Side-chain changes in an antibody Fv modeled against OmpA

The site on the cell envelope biogenesis protein OmpA from Enterobacterales posed a problem of mixed chemistry. Its largely helical surface carried acidic, basic and nonpolar side chains, so a binder had to cover it without leaving buried polar groups short of partners.

Target sequence: MARFSREQIEAQIRDQLVRDGFSADVARSAAMRGAEHYTSRPNASIASSLAIAKTYAKPLKRVRDKPDRPHVPGRRKGAYR

Starting Fv: VH: QVQLQESGPGLVKPSETLSLTCTVSGFINSSSELHWVRQAPGKGLEWLGVIYISGTANYNTPFTSRLTISVDTSKNQFSLKLSSVTAADTAVYYCARFLYFNSAHWGQGTLVTVSS VL: EIVLTQSPDFQSVTPKEKVTITCRASQSVDDALHWYQQKPDQSPKLLIKHAKTLLSGIPSRFSGSGSGTDFTLTINSLEAEDAATYYCQQSLRGPYTFGQGTKLEIK

All structures and binding effects were computed, and none was tested experimentally. Binder residues carry the prefix H: (heavy) or L: (light), target residues carry none, and numbering is sequential along each chain. Each round modified the incumbent, the best design so far, and changes were carried forward only where stated.

Round 1. H:Y52I, H:I53K, H:F101W and L:Y96L were combined. H:Tyr52 had contacted Asp25, Val26, Ser29 and Leu60 and hydrogen-bonded to Tyr56, which L:Tyr96 also touched. The H:Ile53 backbone had bonded to Asp25, and H:Phe101 had grazed Arg33. The predicted interaction lost much strength against the incumbent. No reliable pose emerged. Removing two aromatic partners of Tyr56 may have contributed, but no change was isolated.

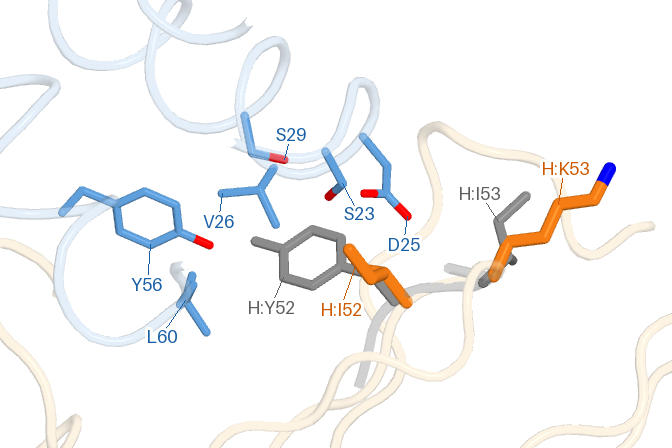
H:Y52I and H:I53K overlaid on the earlier pose near Asp25, Val26, Tyr56 and Leu60, with old side chains gray, new ones orange and target residues blue. Dashes in these pictures mark polar contacts in a single prediction; a bond that most other predictions lack is treated as absent in the text.

Round 2. L:Y96F removed the hydroxyl from a ring that had rested against Tyr56. It would seem that this left predicted affinity higher, and the change was kept. L:Phe96 preserved the contact, while H:Tyr52 lost its packing with Ser29. The hydroxyl had plausibly been costly to bury without a hydrogen-bond partner.

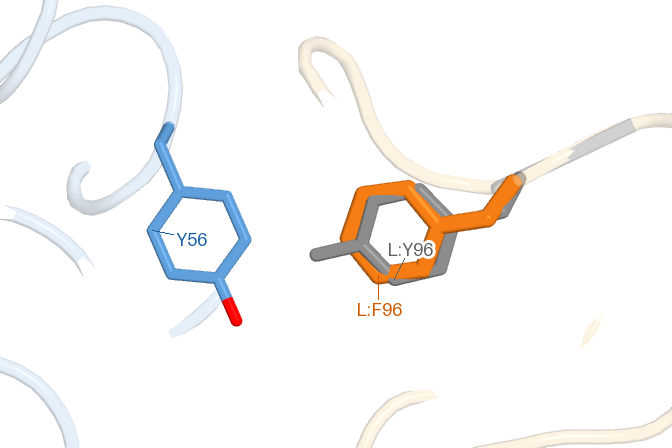
L:Y96F beside Tyr56, with the old binder overlaid on the new pose.

Round 3. H:S31N, L:D30E and L:D31I accompanied the reversion L:F96Y. H:Ser31 had grazed Arg28, Ser29 and Met32, and L:Phe96 had met Tyr56. Both aspartates had formed salt bridges with Arg41, and L:Asp30 had also hydrogen-bonded to His37 and touched Ile52. All told, the variant was predicted to bind far more weakly. It could not be placed with confidence. Disturbed pairing with Arg41 may have compounded the cost of restoring the hydroxyl.

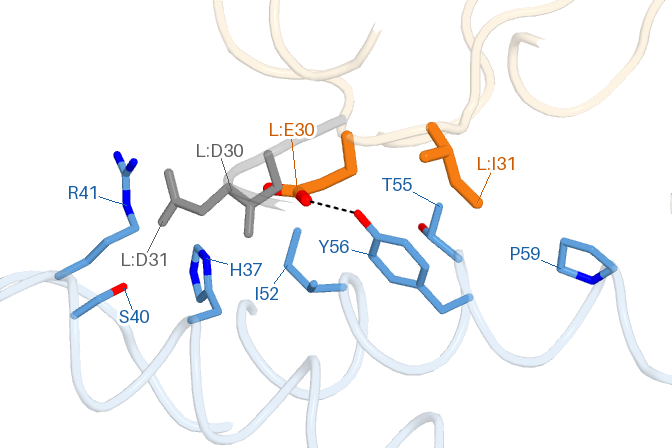
L:D30E and L:D31I near His37, Ser40, Arg41 and Ile52.

Round 4. H:S30T and H:S31R replaced two serines, the first hydrogen-bonded to Arg28 and the second in marginal contact with Arg28, Ser29 and Met32. The pair was flagged as possibly making no difference to predicted affinity. In a shifted pose, H:Thr30 retained the bond and H:Arg31 lay against Met32, an added contact that apparently offered little.

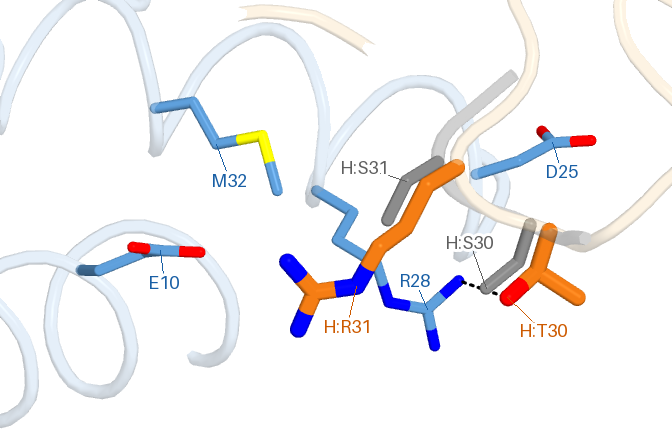
H:S30T and H:S31R near Asp25, Arg28 and Met32.

Round 5. H:S54T was paired with L:D30G. H:Ser54 had hydrogen-bonded to Asp25 through backbone and side chain, while L:Asp30 had engaged His37, Arg41 and Ile52. The combination was computed to be strongly unfavorable for binding, and it gave no dependable pose. Glycine removed a carboxylate and threonine may have crowded Asp25, but their effects could not be separated.

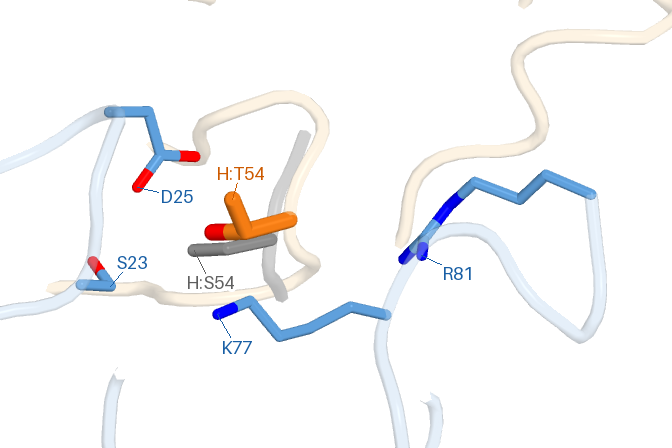
H:S54T overlaid on the earlier pose near Ser23 and Asp25.

Round 6. H:Y52F and H:T56V each eliminated a hydroxyl. Both old residues had covered Val26 and Leu60, and H:Tyr52 had also touched Asp25 and hydrogen-bonded to Tyr56. The modeled interaction gained strength over the incumbent, and both changes were kept. The pose moved and the bond to Tyr56 disappeared, but the packing persisted. Less polar side chains probably suited the Val26 and Leu60 patch, although neither change could be credited alone.

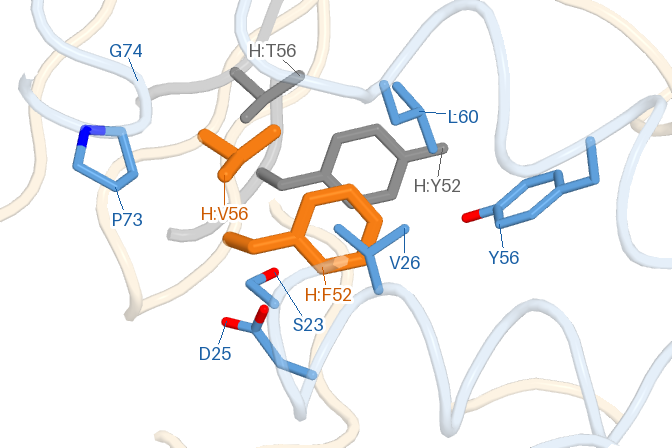
H:Y52F and H:T56V near Asp25, Val26, Tyr56 and Leu60.

Round 7. L:G94A added a methyl group where glycine had made no consistent target contact. The change appeared to leave predicted affinity higher and was carried forward. L:Ala94 just reached Pro59. This small nonpolar contact, or reduced flexibility in the loop, could have accounted for the gain.

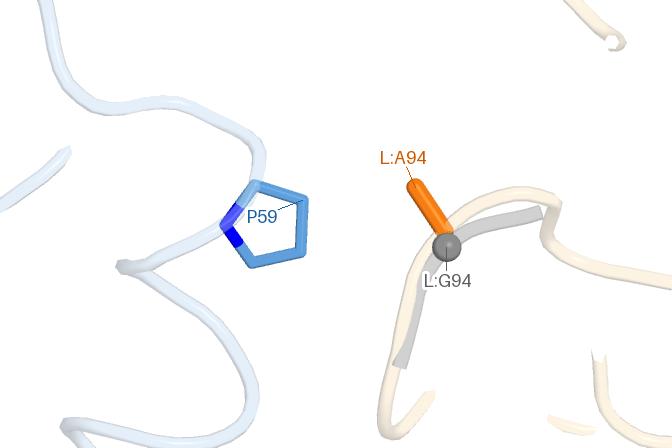
L:G94A beside Pro59.

Round 8. L:F96W enlarged the ring that had lain against Tyr56. Overall, the variant was expected to bind more weakly. L:Trp96 lost that contact and only brushed Arg33. Elsewhere, H:Phe52 gained Ser29 and L:Leu92 gained Ile52, but L:Ser67 lost a hydrogen bond to Arg41. The indole was probably too large for the space beside Tyr56.

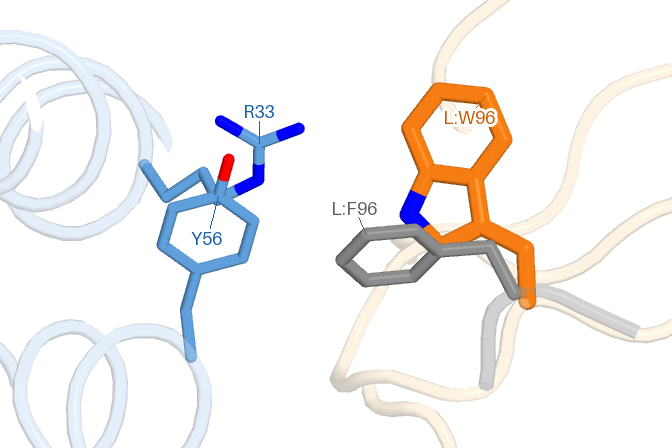
L:F96W near Arg33 and Tyr56.

Round 9. H:S30E put a carboxylate where serine had hydrogen-bonded to Arg28. The prediction flagged it as a possibly neutral change for affinity. H:Glu30 lay along Arg28 and formed a salt bridge, whose benefit may have been offset by the cost of desolvating and ordering the longer side chain.

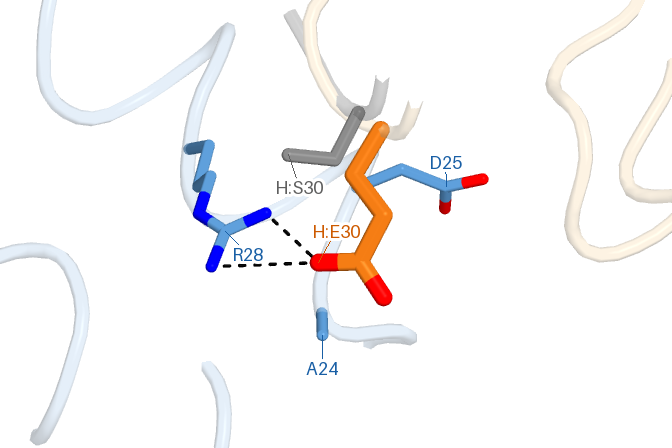
H:S30E near Ala24, Asp25 and Arg28.

Round 10. H:I53L, H:F98V, H:F101P and L:D31S were made together. The H:Ile53 backbone had bonded to Asp25, neither phenylalanine had held a stable target contact, and L:Asp31 had paired with Arg41. The set was predicted to be about neutral for binding. In an altered pose, H:Leu53 kept the backbone bond, H:Val98 remained out of contact, and H:Pro101 met Met32 and Glu36. Arg41 gained a hydrogen bond from L:Ser31 but lost the salt bridge and its bond to L:Ser67. Gains and losses may have canceled.

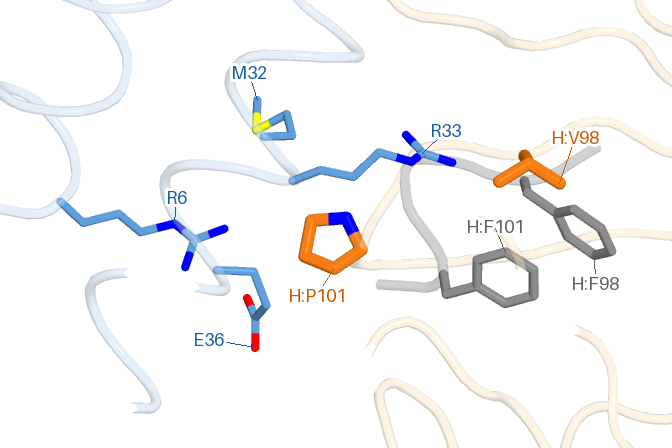
H:F101P and H:F98V with Met32, Arg33 and Glu36.

Round 11. L:D30Y and L:L92G replaced the aspartate that had engaged His37, Arg41 and Ile52 and the leucine that had covered Thr55. The computed interaction lost strength against the incumbent. L:Tyr30 retained only Ile52, and L:Gly92 formed a hydrogen bond between its backbone and that of Tyr56. This bond apparently could not repay the lost polar contacts and packing.

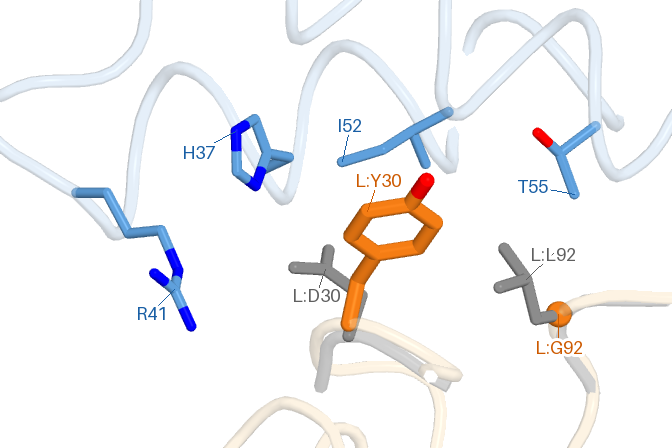
L:D30Y and L:L92G near His37, Arg41, Ile52 and Thr55.

Round 12. L:R93K exchanged a basic residue resting on Thr55 for another. It seemed to leave predicted affinity about where it was. L:Lys93 made the same contact, suggesting that the guanidinium group was not specifically needed.

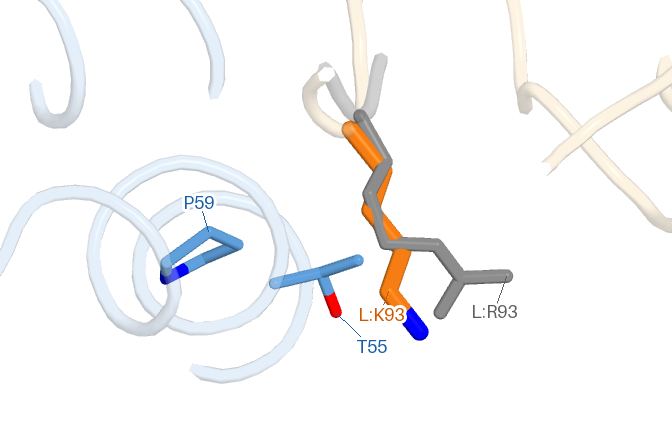
L:R93K near Thr55 and Pro59.

Round 13. H:Y100I replaced a ring that had spanned Met32, Arg33 and Glu36. On balance, the variant was modeled to bind much as before. H:Ile100 touched only Met32, so the other two contacts had probably contributed little.

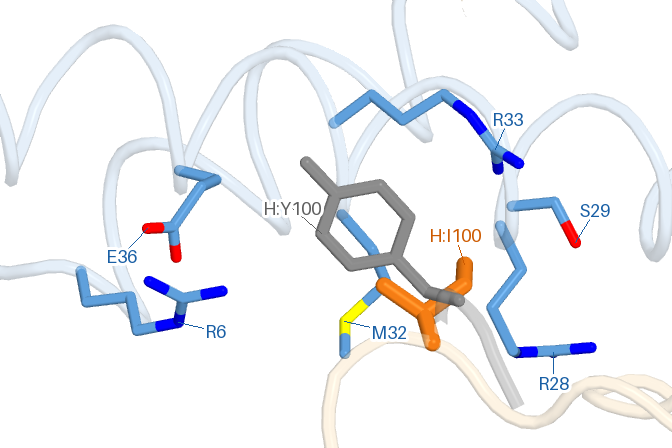
H:Y100I near Met32, Arg33 and Glu36.

Round 14. H:S31R was made alone, at a serine that had skimmed Arg28. It was flagged as possibly having no effect on computed affinity. H:Arg31 found no lasting contact, not even with Met32 as in round 4, consistent with a peripheral position.

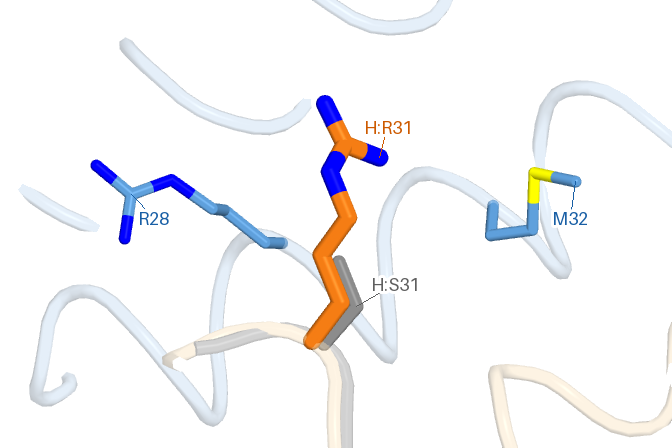
H:S31R with Arg28 and Met32.

Round 15. H:S30E, H:G55Q, L:R93S and L:F96W were combined. The old residues had, respectively, hydrogen-bonded to Arg28, grazed Arg62, covered Thr55 and leaned on Tyr56. The set was predicted to be unfavorable for binding. H:Glu30 again formed its salt bridge, H:Gln55 held no contact, L:Ser93 only brushed Thr55 and Pro59, and L:Trp96 again left Tyr56 for slight contact with Arg33. Round 8 made tryptophan the likeliest cause, although H:G55Q and L:R93S were never tested alone.

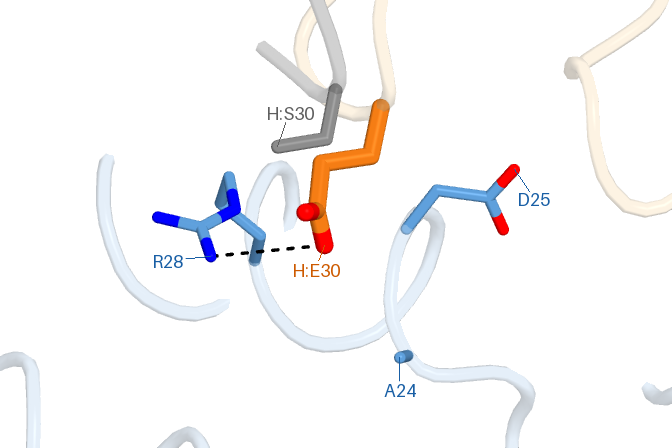
H:S30E with Ala24, Asp25 and Arg28.

Round 16. L:D31S, L:S91D, L:L92F and L:A94L were introduced together. L:Asp31 had paired with Arg41, the L:Ser91 backbone had bonded to Arg33, L:Leu92 had covered Thr55, and L:Ala94 had just reached Pro59. The predicted interaction gained strength over the incumbent, and all four were kept. L:Asp91 added a salt bridge to Arg33, L:Phe92 spanned Ile52 and Thr55, and L:Leu94 settled against Tyr56, Pro59 and Leu60. H:Phe52 gained Ser29, while Arg41 lost its links to positions L:31 and L:67. The new ion pair and broader nonpolar coverage plausibly outweighed those losses, though individual shares were unresolved.

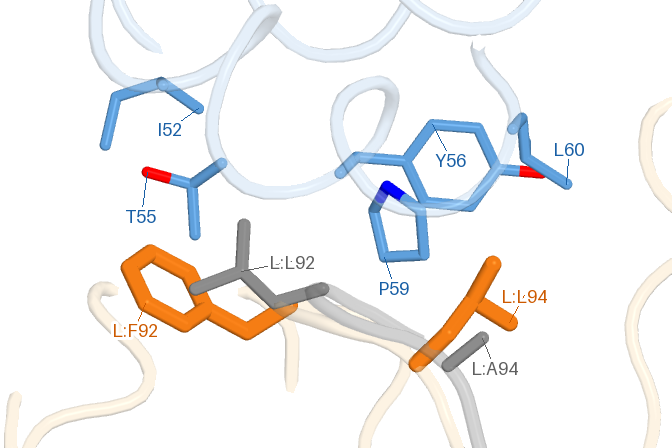
L:L92F and L:A94L near Ile52, Thr55, Tyr56, Pro59 and Leu60.

The round 16 variant was the best overall and was predicted to bind far more strongly than the start. Its net changes were H:Y52F, H:T56V, L:D31S, L:S91D, L:L92F, L:G94L and L:Y96F.

Final Fv: VH: QVQLQESGPGLVKPSETLSLTCTVSGFINSSSELHWVRQAPGKGLEWLGVIFISGVANYNTPFTSRLTISVDTSKNQFSLKLSSVTAADTAVYYCARFLYFNSAHWGQGTLVTVSS VL: EIVLTQSPDFQSVTPKEKVTITCRASQSVDSALHWYQQKPDQSPKLLIKHAKTLLSGIPSRFSGSGSGTDFTLTINSLEAEDAATYYCQQDFRLPFTFGQGTKLEIK

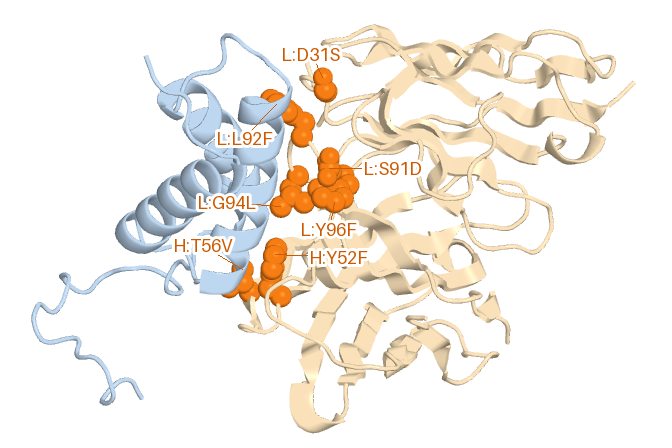
The final complex, with the target pale blue, the binder pale orange and side chains differing from the start as orange spheres.

The predictions favored nonpolar side chains over the target's uncharged surface: H:Phe52 and H:Val56 on Val26 and Leu60, L:Phe92 on Ile52 and Thr55, and L:Leu94 on Tyr56, Pro59 and Leu60. Single changes gave the clearest evidence, with phenylalanine preferred to tyrosine or tryptophan at L:96, beside Tyr56, and alanine to glycine at L:94.

The favored design also met Arg33 with the carboxylates of H:Glu33 and L:Asp91, His37 and Arg41 with L:Asp30, Asp25 with H:Ser54 and the H:Ile53 backbone, and Glu36 with L:His50. These roles were less certain, because H:Glu33 and L:His50 were never varied and the others changed only in combination. Positions H:30, H:31, H:100 and L:93 tolerated substitution without predicted gain. The predictions argued against a hydroxyl or a larger ring at L:96 and, more tentatively, against replacing L:Asp30 or H:Ser54, stripping the side chain from L:92, or removing the rings at H:52 and L:96.